The target is the SiaC family regulatory phosphoprotein domain-containing protein from Imperialibacter, possibly a single domain of it.

Target sequence: MEKVYIQATDYTPFVYFDPSTGLIELKGNSNPANSNSFYQKFIVELDEYVTHESGGLTANLSFHYFNTSSSKCIFNMLKKLHKMQEAGRCVTINWYYLEEDEEMREVGEDFSDILHMNFNFITIAA

Starting nanobody, numbered sequentially along the chain: DVQLVESGGGLVQPGGSLRLSCAASGRTFSRYAMGWFRQAPGKAREFVVAISNDGDTDDAVSLEGRFTISRDNAKNTVYLQINSLRPEDTAVYYCASTRRLLWFSIRNGGYVNYWGQGTLVTVSS

Co-folded model of the target and the binder:
Amino acid sequence: MEKVYIQATDYTPFVYFDPSTGLIELKGNSNPANSNSFYQKFIVELDEYVTHESGGLTANLSFHYFNTSSSKCIFNMLKKLHKMQEAGRCVTINWYYLEEDEEMREVGEDFSDILHMNFNFITIAA
Amino acid sequence: DVQLVESGGGLVQPGGSLRLSCAASGRTFSRYAMGWFRQAPGKAREFVVAISNDGDTDDAVSLEGRFTISRDNAKNTVYLQINSLRPEDTAVYYCASTRRLLWFSIRNGGYVNYWGQGTLVTVSS
């Protein structure tokens, strides 16, 4: 398993995955031309971690925006974390949103409800 | 409010094809995700396929790509193309719409805000 580090651009988020500490961070805007291609390396390394390690995982998710295809990739990621949780591993989901961004809060709540996973909802001051 | 009216159902032979239409009325069609469900006799209603407002699609894996959704926002219409029809595809087909921002949540029928009345498809030899 390799560490994943992708610097943010105006159209793609910061992506960080450190298997040695069990840390995921996704931050910024997700509007890539091909969401599957953009997230592919991260998903491959996450699958390796879920399959071959026994440790927990903390995900810090701080999106300002993501398009409809990115939302499927994010959901697919969260399903893998749910699989870890079902196996008894410690999974923590921190969903960050701007205080005024009711839409981003709603999206996080819908992910939480659909997956039957508890999220920590954390406001960021404007 | 959105009103959904399905059409195009009927009797078809196995191996045939059918195109269903769903006419939507109301001011907000282009903002909503749309989908198709079906209910076979004596079975629970099940998800078939959905399309986001931007044209991204999500389909039930068990249907092996035989079902294709499309939308025409200028006509406020959603289509379901069904190919290689089988007797087990016999069902009432329902058009559905959700106001949820997470568009693929529509695959859980509990997030559907608007249902059509359904159109019957019968596949028999």

All structures and outcomes here are computed predictions, untested by experiment.

## Mutant 1: positions 102 and 104

Taken together, L to M at position 102 and F to L at position 104 appeared to strongly disfavor predicted binding. In the starting binder's CDR3, L102 lay against target D110 and F111, and F104 against target S71, K72, F75 and F111. Both replacements were hydrophobic, but differed in shape. The mutant could not be placed reliably, neither mutation could be singled out, and the starting design stayed.

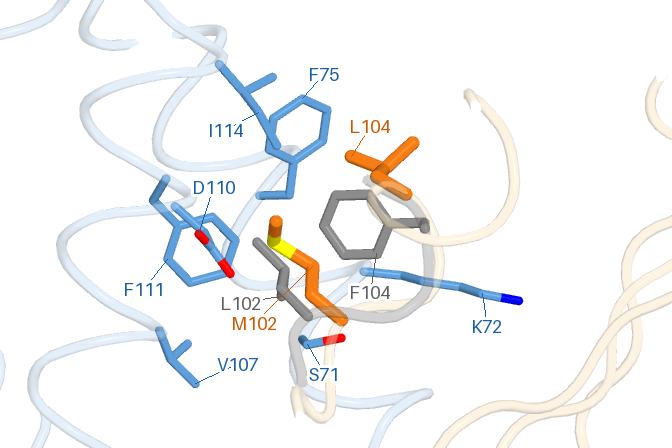
L to M at position 102 and F to L at position 104 near target F75, D110 and F111, with old side chains gray, new ones orange and target residues blue. Dashes in these pictures mark polar contacts in a single prediction; the text counts only contacts that most of the models share.

## Mutant 2: positions 103 and 108

With W to Y at position 103 and N to I at position 108, the predicted grip on the target was tighter than before. In CDR3, W103 had touched target T68 and K72 and hydrogen-bonded to S71 and the T68 backbone; the smaller Y103 only rested on T68. N108 had no lasting contact, whereas I108 packed against target D113 and I114, plausibly adding nonpolar burial.

Binder R100 gained a salt bridge to target E106, S105 a hydrogen bond to target D110, and F104 a contact with target I114. In CDR2, S52 lost its contact with target T68, and D56 its hydrogen bonds to T68 and S69. Both mutations were carried forward, their separate contributions unknown.

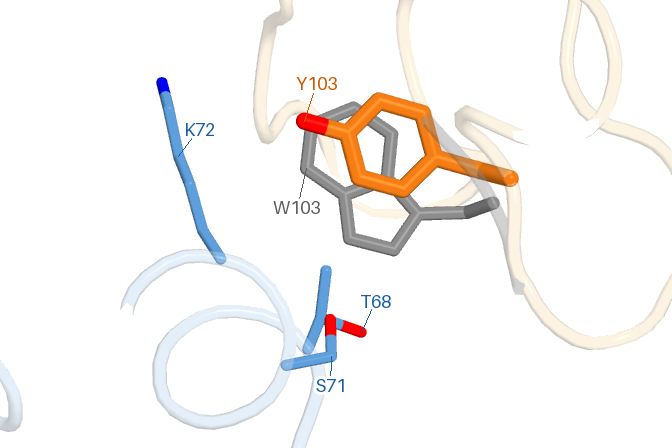
W to Y at position 103, with target T68, S71 and K72.

## Mutant 3: positions 57 and 102

The mutant with T to D at position 57 and L to Y at position 102 was predicted to bind much less strongly than the best design so far. Binder T57, in CDR2, had hydrogen-bonded through its backbone to target K72, while L102 sat against target V107, D110 and F111. Tyrosine may have been too bulky for that largely nonpolar spot, but no dependable pose emerged and the new aspartate could also have been responsible. Both were dropped.

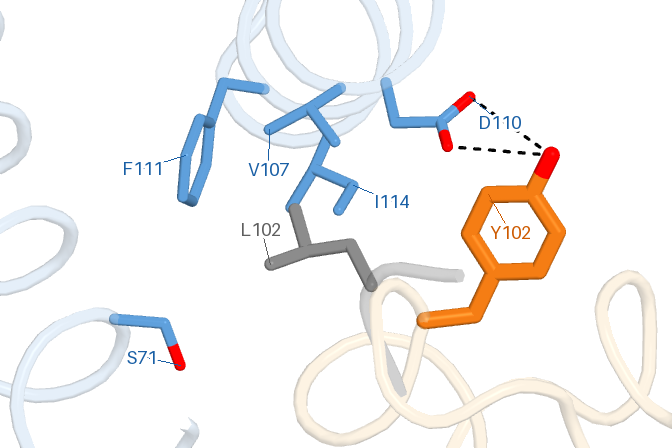
L to Y at position 102, with target V107, D110 and F111.

## Mutant 4: position 107

When R to K at position 107 was introduced, the predicted verdict was severe impairment. R107, in CDR3, had lain against target F75, and lysine held no steady contact. Binder Y103 picked up target K72 and S105 picked up I114, but L101 lost its packing and backbone hydrogen bond to target E106, and F104 lost I114. Since the charge was unchanged, arginine's reach and flat guanidinium group, well suited to an aromatic neighbor, probably mattered. R107 stayed.

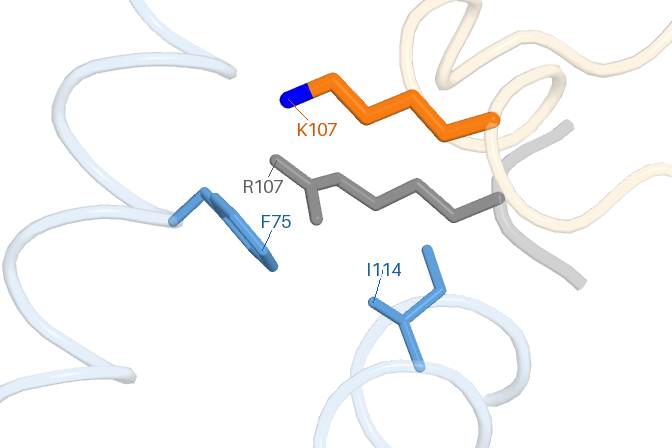
R to K at position 107, with target F75 and I114.

## Mutant 5: positions 100 and 101

Next to the best design so far, the mutant with R to V at position 100 and L to I at position 101 bound far worse in the prediction. Binder R100 had formed salt bridges with target E106 and D110, which valine cannot make. L101 had packed against target E103 and E106, its backbone hydrogen-bonded to E106. Lost charge pairing or extra branching near the CDR3 backbone could explain the result, but the pose was too uncertain to tell. Neither mutation was kept.

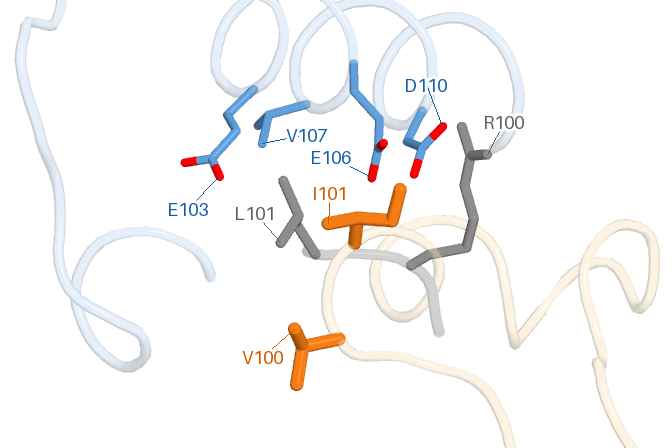
R to V at position 100 and L to I at position 101, laid onto the earlier design's pose, with target E103, E106 and D110.

## Mutant 6: position 107

Taken on its own, R to F at position 107 appeared highly unfavorable for predicted binding. An aromatic ring might seem a natural partner for target F75, where binder R107 had rested, yet the mutant found no convincing pose and was discarded. Together with the lysine result, this suggested that neither charge nor a flat group sufficed alone, and that arginine's combination of the two suited the site.

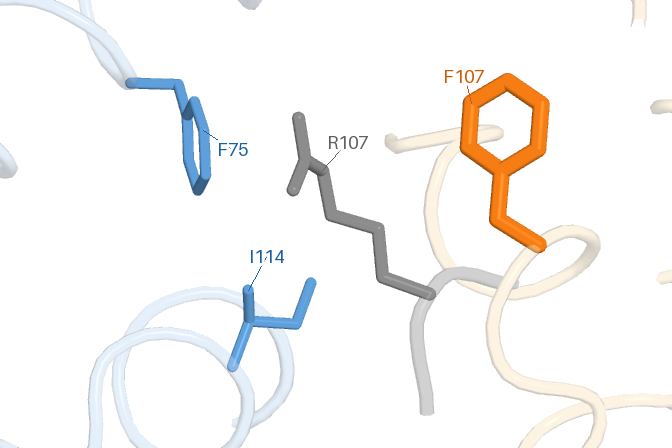
R to F at position 107, with target F75 and I114.

## Mutant 7: positions 101 and 111

With L to Y at position 101 and Y to D at position 111, the modelled grip was much looser than before. Binder L101 had fitted against target E103 and E106, and Y111, also in CDR3, had lain on target D110 and D113 with a hydrogen bond to D113. An aspartate facing those acids would probably be repelled, and tyrosine may have crowded position 101. With no reliable pose these remained inferences, and both mutations were set aside.

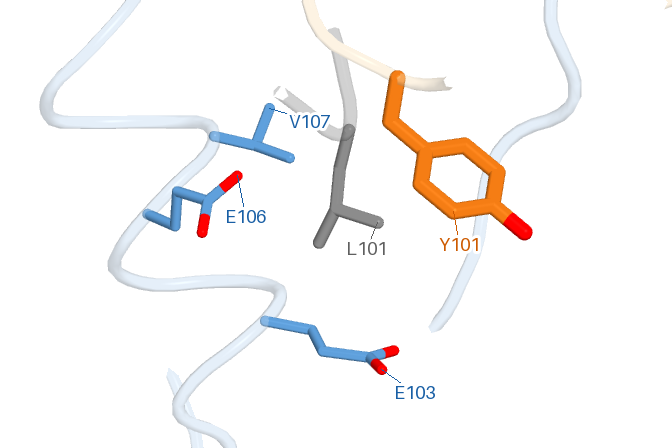
L to Y at position 101, laid onto the earlier design's pose, with target E103, E106 and V107.

## Mutant 8: positions 100 and 108

The mutant with R to K at position 100 and I to L at position 108 was expected to bind far less strongly than the best design so far. Lysine kept the charge but lacked the forked tip with which binder R100 had bridged target E106 and D110. Leucine reshaped the side chain that had met target D113 and I114. Either could have spoiled the fit, but the complex was too uncertain to show how. Neither was retained.

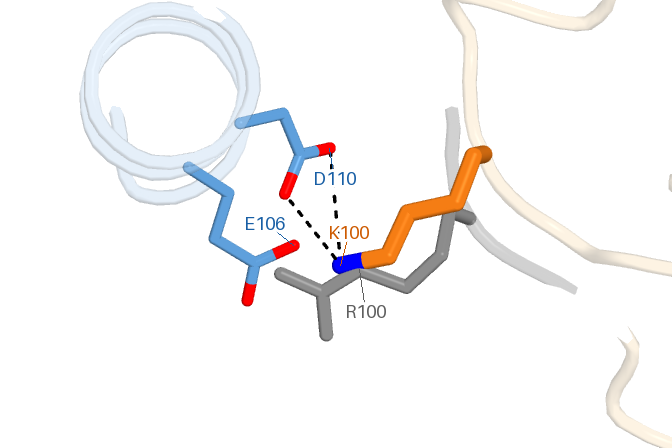
R to K at position 100, with target E106 and D110.

## Mutant 9: positions 104 and 111

Introducing F to V at position 104 and Y to R at position 111 brought a large predicted impairment. Binder F104 had covered target S71, K72, F75, F111 and I114; valine, perhaps too short, only grazed I114. R111 replaced tyrosine's packing and hydrogen bond with salt bridges to target D110 and D113. Binder D56 gained contact with target S69, but L101 came away from target E103 and E106, losing its backbone hydrogen bond. The new charge pairs evidently did not compensate, and the pair was dropped.

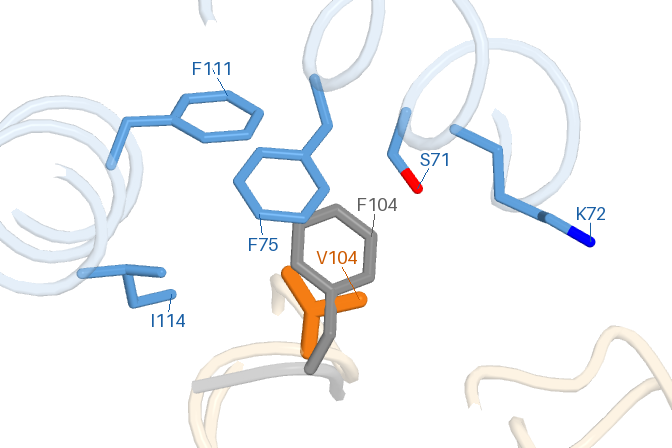
F to V at position 104, with target S71, K72, F75, F111 and I114.

## Mutant 10: positions 58 and 111

Compared with the best design so far, the mutant with D to L at position 58 and Y to R at position 111 was predicted to bind far worse. D58, in CDR2, had only brushed target K72, and leucine made no lasting contact. R111 again paired with target D110 and D113, and binder L101 again lost its hold on target E106, while F104 lost I114. The repetition hinted that R111 shifted CDR3, although it was never tested alone and removing an acid near K72 may also have hurt. Neither mutation was kept.

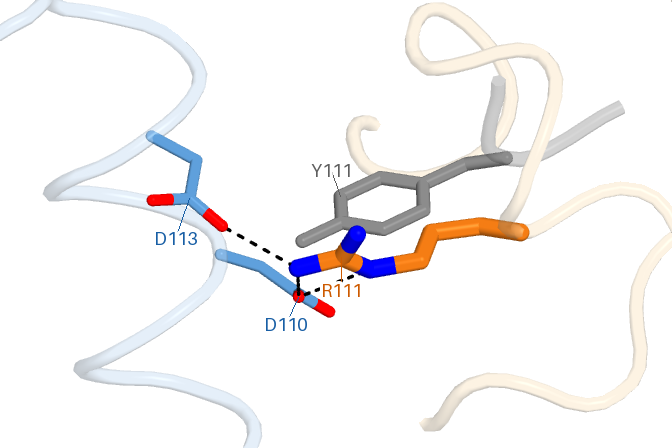
Y to R at position 111, with target D110 and D113.

## Mutant 11: position 54

By itself, D to E at position 54 appeared to favor predicted binding. D54, in CDR2, had hydrogen-bonded to target T68. Glutamate kept that bond, also reached the T68 backbone and packed against the residue. Binder S52 and D56 formed hydrogen bonds to T68 too, with S52 resting against it, though F104 lost target F111 and I114. One extra methylene seemingly let CDR2 settle around the threonine. E54 was carried forward.

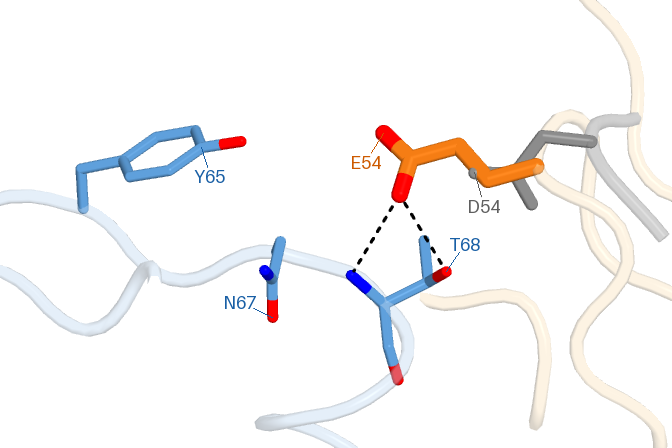
D to E at position 54, with target Y65, N67 and T68.

## Mutant 12: positions 52 and 103

With S to H at position 52 and Y to S at position 103, the computed grip was far looser than before. Both binder residues had touched target T68, S52 also through a hydrogen bond. Histidine may have crowded the threonine, while serine at 103 took away an aromatic surface. No trustworthy pose was available to separate these effects, and both mutations were discarded.

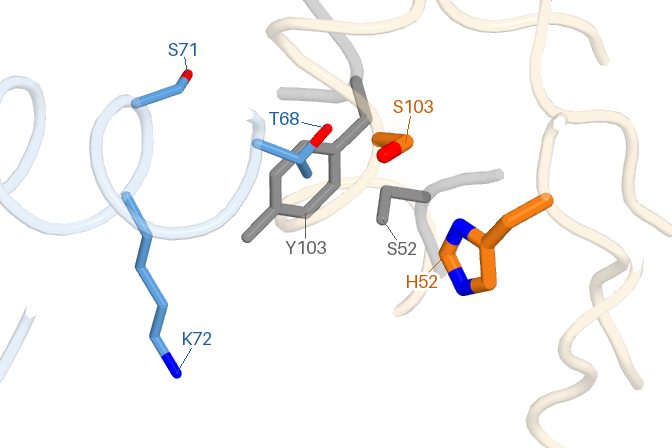
S to H at position 52 and Y to S at position 103, with target T68, S71 and K72.

## Mutant 13: positions 104 and 109

The mutant with F to L at position 104 and G to E at position 109 was predicted to bind more strongly than the best design so far. Binder F104 had by now been touching target S71, K72 and F75, and leucine kept only F75. Position 109, in CDR3, made no steady contact before or after. The contacts therefore did not explain the gain, although replacing glycine might have stiffened the loop. Leucine at 104 had also appeared in mutant 1, so its effect may depend on its neighbors, or M102 may have caused that loss. Both mutations were carried forward.

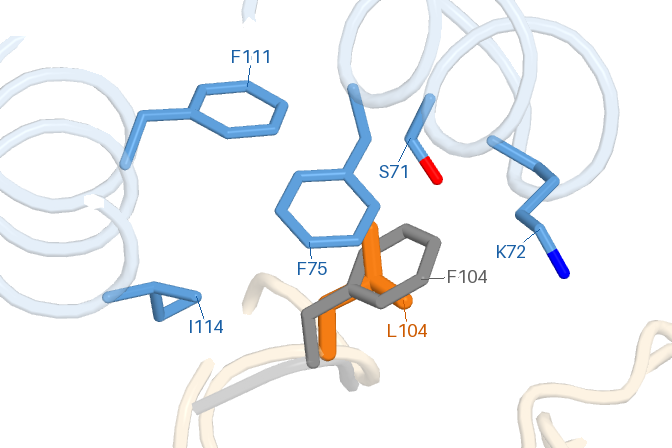
F to L at position 104, with target S71, K72, F75, F111 and I114.

## Mutant 14: position 105

When S to R at position 105 was introduced, predicted binding was badly impaired. S105, in CDR3, had sat against target D110 and hydrogen-bonded to it. Arginine offered a complementary charge, but the mutant could not be positioned with any certainty. It was probably too large for a spot beside an aspartate already engaged by binder R100, L102 and Y111. S105 stayed.

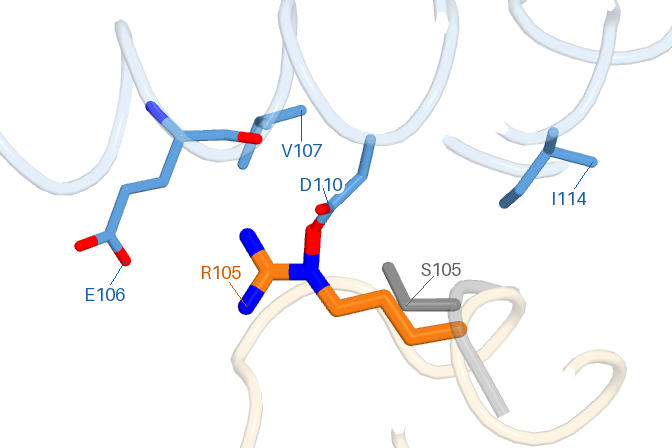
S to R at position 105, with target E106, V107, D110 and I114.

## Mutant 15: positions 100 and 111

Next to the best design so far, the mutant with R to L at position 100 and Y to F at position 111 bound much worse in the model. Leucine could not replace binder R100's salt bridges to target E106 and D110, and phenylalanine lacked the hydroxyl that probably supplied Y111's hydrogen bond to target D113. Both stripped polar partners from an acidic surface, a plausible cause, though no reliable pose showed it. Neither was kept.

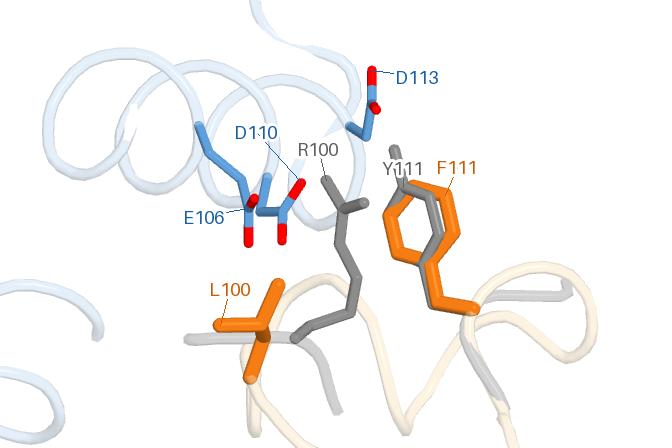
R to L at position 100 and Y to F at position 111, laid onto the earlier design's pose, with target E106, D110 and D113.

## The resulting design

Mutant 13 was the best overall, with a confidently modelled interface and far better predicted binding than the start. It carried D to E at position 54, W to Y at 103, F to L at 104, N to I at 108 and G to E at 109.

Final sequence: DVQLVESGGGLVQPGGSLRLSCAASGRTFSRYAMGWFRQAPGKAREFVVAISNEGDTDDAVSLEGRFTISRDNAKNTVYLQINSLRPEDTAVYYCASTRRLLYLSIRIEGYVNYWGQGTLVTVSS

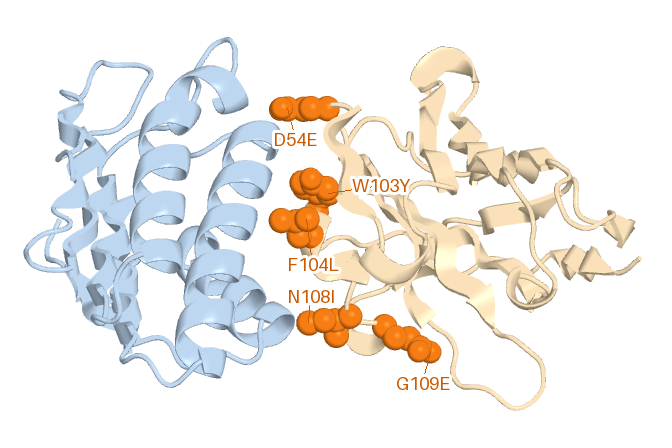
The whole final complex, with the target pale blue, the binder pale orange and side chains that differ from the start as orange spheres.

## What the target wants

The predictions favored a binder meeting a mostly helical surface in three places. Around target T68 and S69, they favored polar CDR2 side chains: a small S52, the longer acid E54 and D56, with aromatic Y103 from CDR3 alongside. Nearby, target K72 took a backbone hydrogen bond from binder T57 and a salt bridge from D58.

Along the acidic stretch of target E103, E106, D110 and D113, they favored binder R100 bridging two carboxylates, L101 packing with a backbone hydrogen bond, and S105 and Y111 offering hydroxyls. On the nonpolar residues, they favored binder L102 against target F111, L104 and R107 against F75, and I108 against I114.

The clearest things to avoid, each tested alone, were lysine or phenylalanine at 107 and arginine at 105. Every mutant that altered R100, L101, L102 or Y111 also fared far worse, as did those with valine at 104 or with histidine at 52 and serine at 103, but always with two mutations sharing the blame. Adding positive charge opposite the acids did not help in any mutant tried; the predictions seemed to favor side chains of the right length and shape over charge matching alone.